# Side-chain chemistry at a nanobody interface with a putative acyl carrier protein

A largely helical surface that mixes nonpolar side chains with acidic and basic ones poses a chemical problem: a binder must cover the hydrocarbon without stranding the neighbouring charges away from water. The target here, a putative acyl carrier protein from Mycobacteriales, presents such a site to a 124-residue nanobody. All structures and binding outcomes below are computational predictions, and none comes from an assay.

Target sequence: METLSPQFDARIRSVLDKLGKMPVAASDIDSASDLYDSGLTSHSSVNVMIGLEDEFDIEFPDSMLQKSTFASIDAISAAVSQLAG

Starting nanobody: QVQLVETGGGLVQPGGSLRLSCAASGFTLSDYIMGWARQVPGKGLEWVSYIQNEDYSRYQSSVKGRFTISRDNAKSTVYLQMNSLKPEDTAVYYCARGDVTETGGQFSISHDYWGQGTQVTVSS

Folding the sequences together gives this model.
């Protein structure tokens, strides 16, 4: 399990601000906090996934199309790190 | 009521280009993942491209670099620019609106509205 990088964190937060449709700024969300409690929905999760694929030049497998993958900034970073590495 | 109307299909020679348009009504285009699918004769329906917005799009590997999806939210229109067309691109092309469903923590993208389709034929 890789440690989160600051560059991933900022890029992930940017995608969340553009596509997450949450009522709070991603900069105000702790990286371990549940994004669904902060307003993320199933629909906006898939929008965020597509944005992450473009941002990081990755492709999420079907096995990662679940709520747990996008449950927090930390979870997203772990998934992106796994797919980019 | 949701409507999707495709235009711009036709007959074109190999190496040619076409631009398809999908006029959307009855919903806010920017709220949905919009896409193009095609039905090749004798085969099932296959996805061609998706767009969330101008900055976020995906393409099937066989069309990547040749096709460009775009949309104009003010005109409620989705486009597919098809360049370097090949005979294997011959199909009926459909515009589709993507909806997300969730069951037991698993997401699915399903398409709840489809246009009538526009025929693209690439032939000498």
């Amino acid at each position: 399990m890789e440690t989160l990088s600051p560059q991933f964190d900022a890029r992930i937060r940017s995608v969340l601000d553009k596509l997450g449709k949450m009522p709070v700024a991603a900069s105000d969300i702790d990286s371990a906090s549940d994004l669904y409690d902060s307003g993320l929905t199933s629909h906006s999760s898939v929008n965020v996934m597509i944005g992450l694929e473009d941002e990081f030049d990755i492709e999420f497998p079907d096995s990662m199309l679940q709520k747990s993958t996008f449950a927090s900034i930390d979870a997203i970073s772990a998934a992106v790190s796994q797919l980019a590495g | 009521q949701v409507q999707l109307v495709e235009t711009g299909g036709g007959l074109v020679q190999p190496g040619g280009s076409l631009r398809l348009s999908c006029a959307a009504s009855g919903f806010t285009l920017s709220d949905y993942i919009m896409g193009w699918a095609r039905q090749v004769p004798g085969k099932g329906l296959e996805w061609v491209s998706y767009i969330q917005n101008e900055d976020y799009s995906r393409y099937q590997s066989s069309v990547k670099g040749r096709f460009t999806i775009s949309r104009d939210n003010a005109k409620s229109t989705v486009y597919l620019q098809m360049n370097s067309l090949k005979p294997e691109d011959t199909a009926v092309y459909y515009c589709a609106r993507g909806d997300v469903t969730e069951t037991g923590g698993q997401f699915s993208i399903s398409h709840d509205y489809w246009g009538q389709g526009t025929q693209v034929t690439v032939s000498s």

Residues are numbered sequentially along each chain, not by an antibody scheme. Each variant is built from, and compared with, the incumbent, the best design so far.

## CDR3 and CDR1

The first variant has leucine in place of Gly98 and isoleucine in place of Phe107, both in the binder's CDR3 loop, and is predicted to strengthen binding. The starting design has no reliable placement on the target. Now Ile107 lies against target Leu65, Gln66 and Lys67 and forms a hydrogen bond with Leu65, backbone to backbone, while Leu98 makes no consistent contact. Either substitution could be responsible, and both are carried forward.

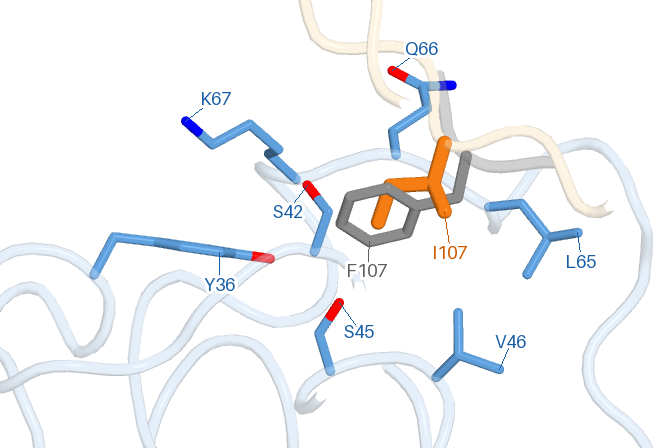
Isoleucine in place of Phe107 near target Leu65, Gln66 and Lys67, with the old side chain gray, the new one orange and target residues blue. Only one of the repeated predictions is pictured each time, with dashes for its possible hydrogen bonds; the text counts only contacts that most of the models share.

With leucine in place of Ile107, computed binding is essentially unchanged. Leucine keeps the backbone hydrogen bond and the existing neighbours, and also reaches target Ser42 and Phe70. The wider reach brings no evident gain in this variant, and the incumbent keeps isoleucine.

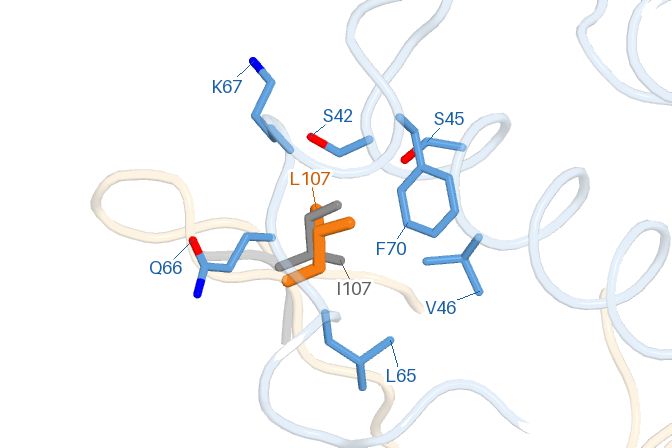
Leucine in place of Ile107, with target Ser42, Leu65, Gln66, Lys67 and Phe70.

Aspartate in place of Glu102, together with glutamine in place of Ile109, sends computed binding sharply down. In the incumbent's CDR3, Glu102 rests against target Ser42 and Lys67, and Ile109 against target Val46. The variant cannot be placed with confidence and is dropped. A shorter acid may fall short of its partners, and a polar amide may suit valine poorly, but the two effects are not separated.

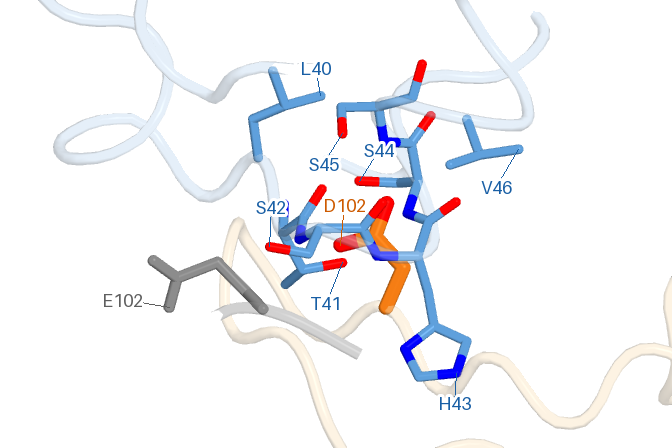
Aspartate in place of Glu102, laid onto the earlier design's pose near target Thr41, Ser42 and His43.

The next variant has arginine in place of Ile33 in CDR1 and serine in place of Asp99 in CDR3, and the modelled interface deteriorates. No dependable binding geometry remains. Ile33 covers target Val46 and Ile50 in the incumbent, whereas Asp99 has no stable partner. A charge set against nonpolar side chains is therefore the likelier cause, though neither substitution is kept.

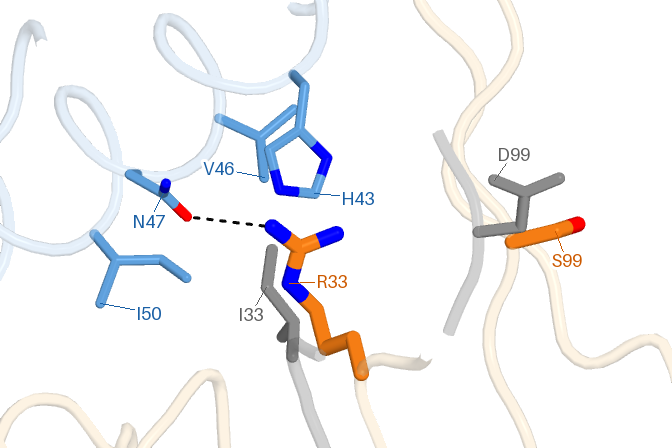
Arginine in place of Ile33 and serine in place of Asp99, with target His43, Val46, Asn47 and Ile50.

Serine in place of Ile107 is predicted to weaken binding greatly. The isoleucine's contacts along target Leu65 to Lys67 give way to an uncertain placement, and the incumbent stands. Serine could in principle form the same backbone hydrogen bond, so the loss suggests that nonpolar bulk is needed to hold this part of CDR3 against the target.

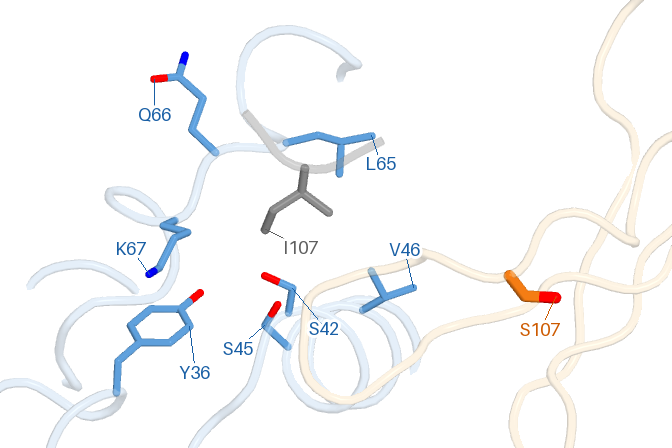
Serine in place of Ile107, laid onto the earlier design's pose beside target Leu65, Gln66 and Lys67.

## CDR2 at target Ile50

With methionine in place of Tyr50 and valine in place of Gln52, both in CDR2, the modelled interface improves. The binder's Tyr50 has no persistent contact, while Met50 grazes the target's Ile50. Val52 retains the glutamine's contacts with target Asn47 and Ile50 but not, in this model, with Leu19. Nonpolar side chains plausibly match the target isoleucine better, although neither substitution can be credited alone. Both enter the incumbent.

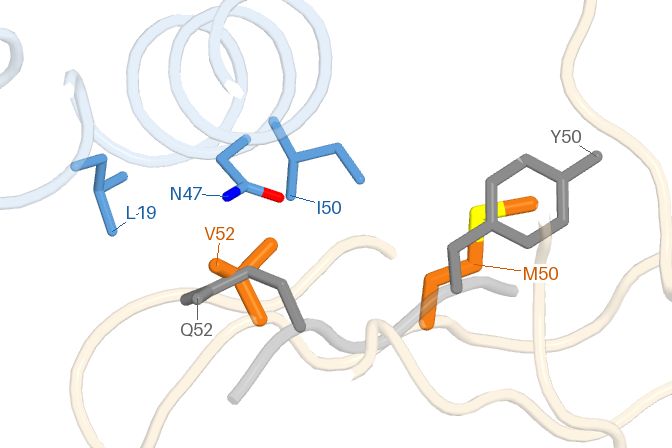
Methionine in place of Tyr50 and valine in place of Gln52, with target Leu19, Asn47 and Ile50.

## CDR3 around target Val46

Methionine in place of Val100, combined with arginine in place of Glu102, lowers computed binding steeply. In the incumbent, Val100 sits against target His43 and Val46, and Glu102 against target Ser42 and Lys67. The variant has no well-defined bound position and is discarded. Methionine may be too long for the space, and arginine brings a positive charge toward the target lysine. Either could account for the loss.

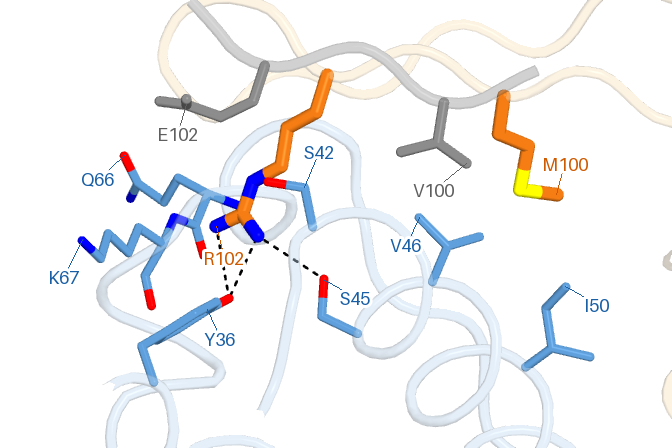
Methionine in place of Val100 and arginine in place of Glu102, with target Ser42, Val46 and Lys67.

Arginine in place of Val100, on its own, is also predicted to weaken binding severely. The fit against target His43 and Val46 is replaced by no reliable arrangement at all. Here the loss belongs to position 100, which appears to suit a compact, uncharged side chain. That inference also fits the methionine variant, and valine stays.

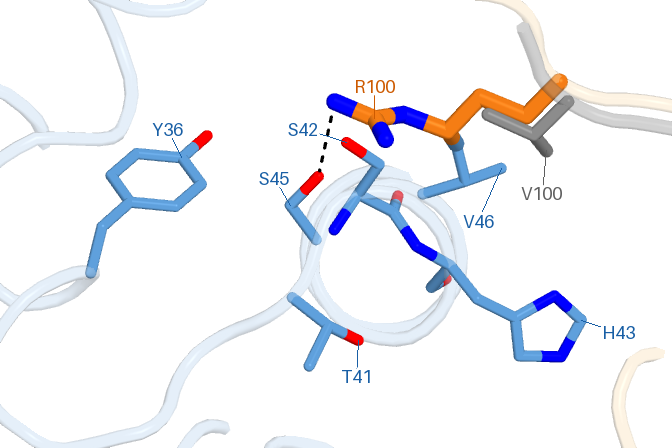
Arginine in place of Val100, with target Ser42, His43 and Val46.

Leucine in place of Ile107 comes up again, now alongside the binder's Met50 and Val52, and computed binding goes up. Leucine preserves the contacts with target Leu65, Gln66 and Lys67, including the backbone hydrogen bond, and adds target Ser42, Val46 and Phe70. The Val46 contact is absent from the earlier leucine variant. The altered CDR2 may seat the binder so that leucine, which branches farther from the backbone, fills the space better. Leu107 is carried forward, showing that a substitution neutral in one background can help in another.

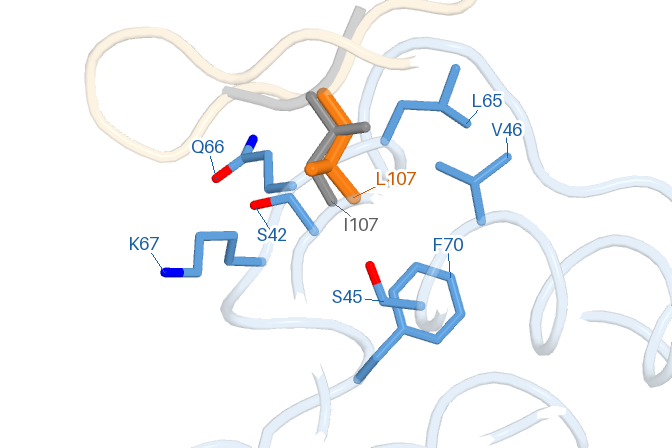
Leucine in place of Ile107, with target Ser42, Val46, Leu65, Lys67 and Phe70.

## CDR2 near target Leu19 and Asp54

With histidine in place of Tyr56 in CDR2, the modelled interface deteriorates. Tyrosine spans target Lys18, Leu19, Gly51 and Asp54. Histidine keeps Leu19 and Gly51 and forms a hydrogen bond to Asp54, but no longer reaches Lys18. In CDR3, Glu102 also loses target Ser42, and Leu107 loses target Val46. The new hydrogen bond apparently does not make up for the smaller ring, and tyrosine is retained.

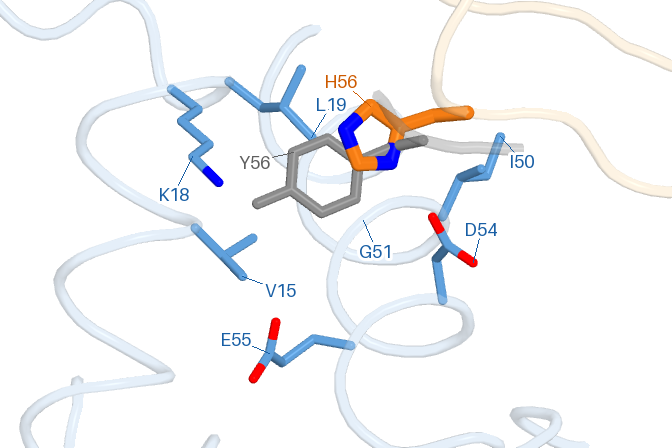
Histidine in place of Tyr56, with target Lys18, Leu19, Gly51 and Asp54.

Isoleucine in place of Asn53 and lysine in place of Arg58, both in CDR2, are together predicted to weaken binding. Asn53 only brushes target Leu19, whereas Ile53 engages Leu19, Lys21 and Asn47. Lys58 keeps the arginine's contact with target Ile50 and its salt bridge to Glu53, and adds a bridge to Glu59, though it no longer nestles against Glu53.

Contacts shift elsewhere too. Binder Ile33 trades target Asn47 for Val46, binder Glu54 gains target Leu19 as Val52 loses it, and binder Ser57 loses its backbone hydrogen bond to target Asp54. These mixed changes do not clearly explain the decline, and the variant is set aside.

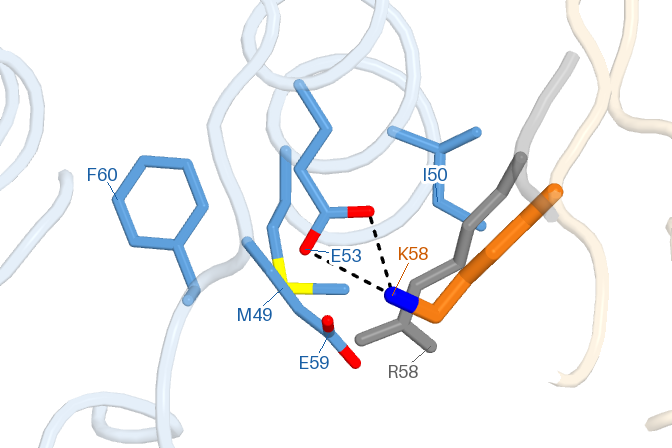
Lysine in place of Arg58, with target Ile50, Glu53 and Glu59.

When histidine in place of Tyr56 is paired with threonine in place of Ser108 in CDR3, computed binding goes down. His56 touches target Leu19, Gly51 and Asp54 but again misses Lys18, and neither residue at position 108 has a lasting contact. Also lost are the contacts of Val52 with target Leu19 and Glu102 with target Ser42, along with the hydrogen bond from Ser57 to target Asp54. Histidine alone gives a similar outcome, so it is the probable cause. The incumbent is unchanged.

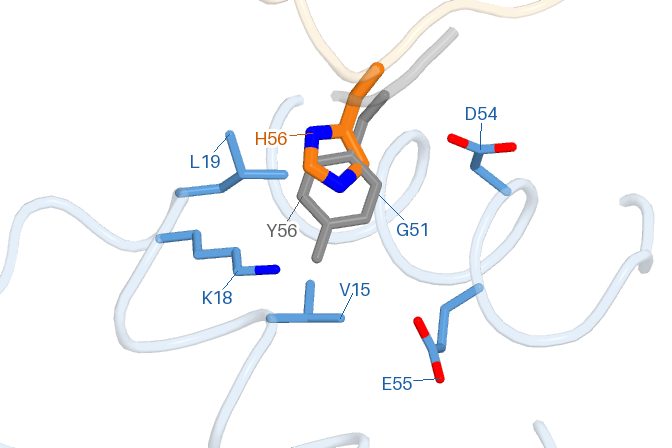
Histidine in place of Tyr56, with target Val15, Lys18, Leu19, Gly51 and Asp54.

## The margins of CDR3 and the CDR2 loop

Aspartate in place of Thr103 in CDR3 leaves predicted binding about level. Neither side chain engages the target consistently, so the added charge probably stays in water. The incumbent keeps threonine.

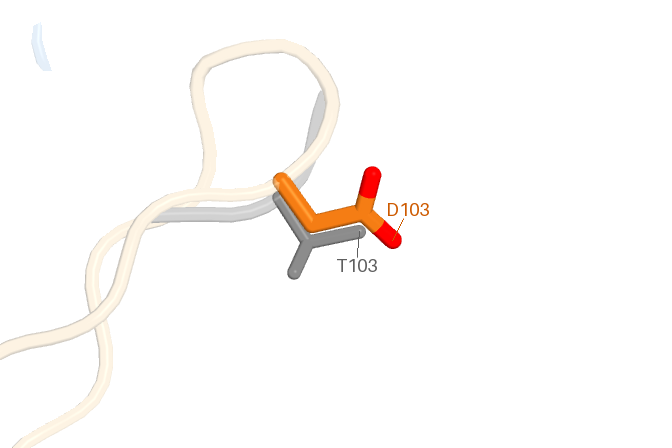
Aspartate in place of Thr103, with no target residue near enough to be drawn.

The modelled interface deteriorates badly with glutamate in place of Tyr56 and leucine in place of Ile109. Glu56 still meets target Lys18, Leu19 and Gly51, and even forms a salt bridge with Lys18. However, it puts a negative charge close to target Asp54, and the binder's Ser57 loses its hydrogen bond to that residue. Leu109 contacts target Val46 as isoleucine does. Repulsion and the loss of the aromatic ring are the more plausible explanation, although a cost at position 109 cannot be excluded. Neither substitution is kept.

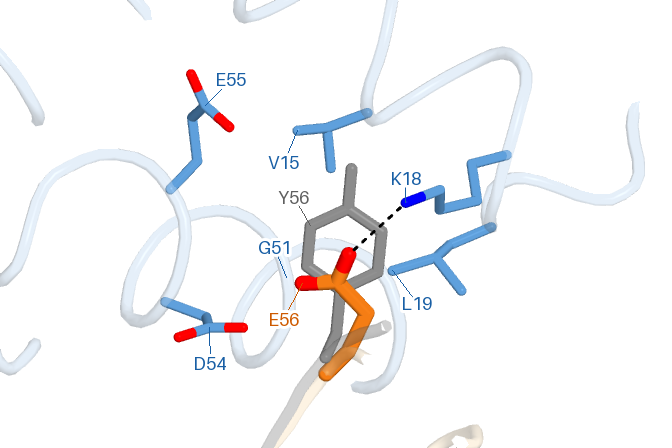
Glutamate in place of Tyr56, with target Lys18, Leu19, Asp54 and Glu55.

Aspartate in place of Tyr56, with isoleucine in place of Gly105 in CDR3, produces a large fall in computed binding. The variant has no trustworthy placement and is rejected. Aspartate removes the ring that covers target Lys18, Leu19 and Gly51 and, like glutamate, may repel Asp54. In the incumbent, the backbone of Gly105 hydrogen-bonds to that of target Lys67, and a branched residue might disfavor the loop shape this requires. The two contributions remain unresolved.

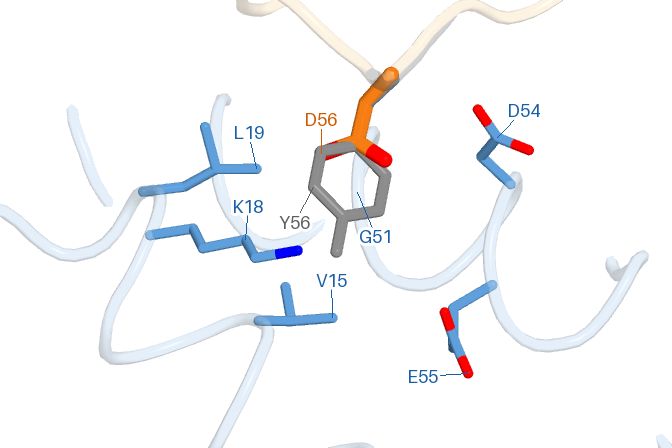
Aspartate in place of Tyr56, laid onto the earlier design's pose near target Lys18, Leu19 and Asp54.

Serine in place of Asp99, this time alone, makes little difference to computed binding. A glancing contact with target His43 disappears, as does the contact of Glu102 with target Ser42, and the incumbent keeps aspartate. This tolerance points to Arg33 as the cause of the earlier paired loss, with the caveat that the surrounding sequence has since changed.

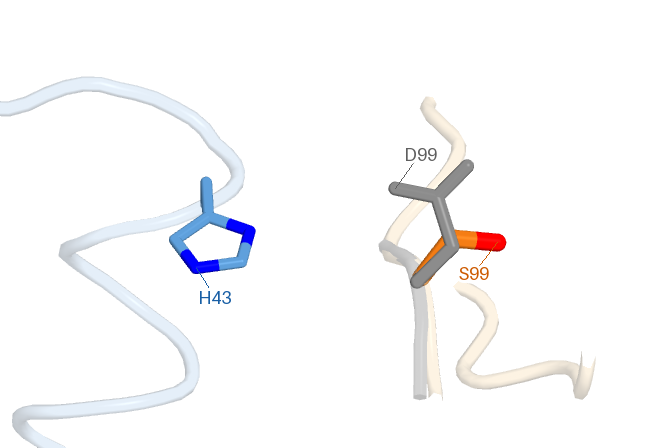
Serine in place of Asp99, with target His43.

With phenylalanine in place of Gln106 in CDR3, the modelled interface is neither clearly better nor worse. Glutamine skims target Leu65 and Gln66, while phenylalanine lies more fully against Gln66. A ring beside a polar side chain may offer little net benefit, and glutamine remains.

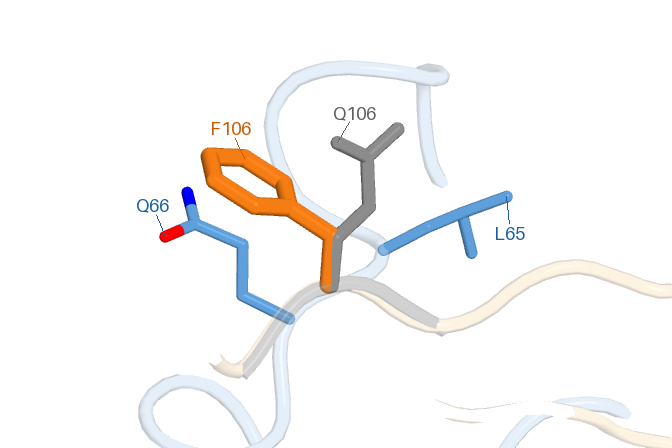
Phenylalanine in place of Gln106, with target Leu65 and Gln66.

## The whole interface

The best design overall is the variant that adds Leu107 to Met50, Val52 and Leu98. Its predicted binding is far stronger than that of the starting nanobody, and confidence in the modelled interface is moderate.

Final sequence: QVQLVETGGGLVQPGGSLRLSCAASGFTLSDYIMGWARQVPGKGLEWVSMIVNEDYSRYQSSVKGRFTISRDNAKSTVYLQMNSLKPEDTAVYYCARLDVTETGGQLSISHDYWGQGTQVTVSS

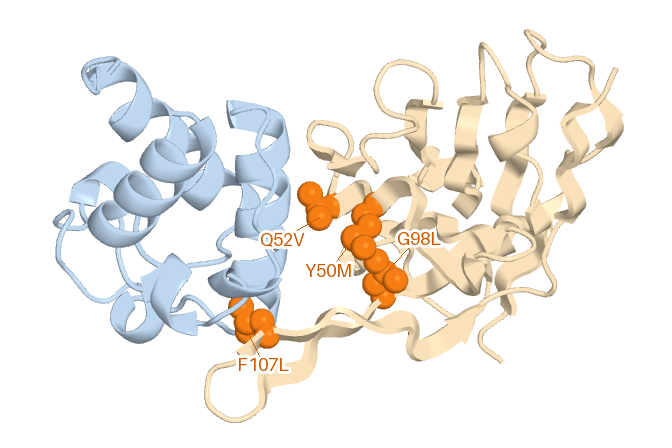
The whole final complex, with the target pale blue, the binder pale orange and the side chains that differ from the start as orange spheres.

The predictions favor a binder that covers target Val46 and Ile50 with nonpolar side chains. Binder Ile33, Met50 and Val52 gather around the target isoleucine, while a compact Val100 joins Leu107 and Ile109 at the target valine. Position 107 calls for aliphatic bulk, with leucine preferred in the final background. The backbones of binder Gly105 and Leu107 tie CDR3 to target Lys67 and Leu65, respectively.

Around this centre, the models favor a large, neutral aromatic ring at binder position 56, where tyrosine spans target Lys18, Leu19, Gly51 and Asp54. Polar residues complete the modelled interface, though none is tested alone. Binder Ser57 makes a backbone hydrogen bond to target Asp54, Arg58 pairs with target Glu53, framework Lys64 pairs with target Asp57, and Glu102 lies against target Ser42 and Lys67.

The clearest things to avoid in the binder are serine at position 107, arginine at 100 and histidine at 56. Paired substitutions also argue, less directly, against an acid at 56 and arginine at 33, and for caution at 102, 105 and 109. Positions 99, 103 and 106 tolerate the substitutions tried there without a predicted gain. An added salt bridge or hydrogen bond is not enough in these models when it comes at the expense of the existing fit.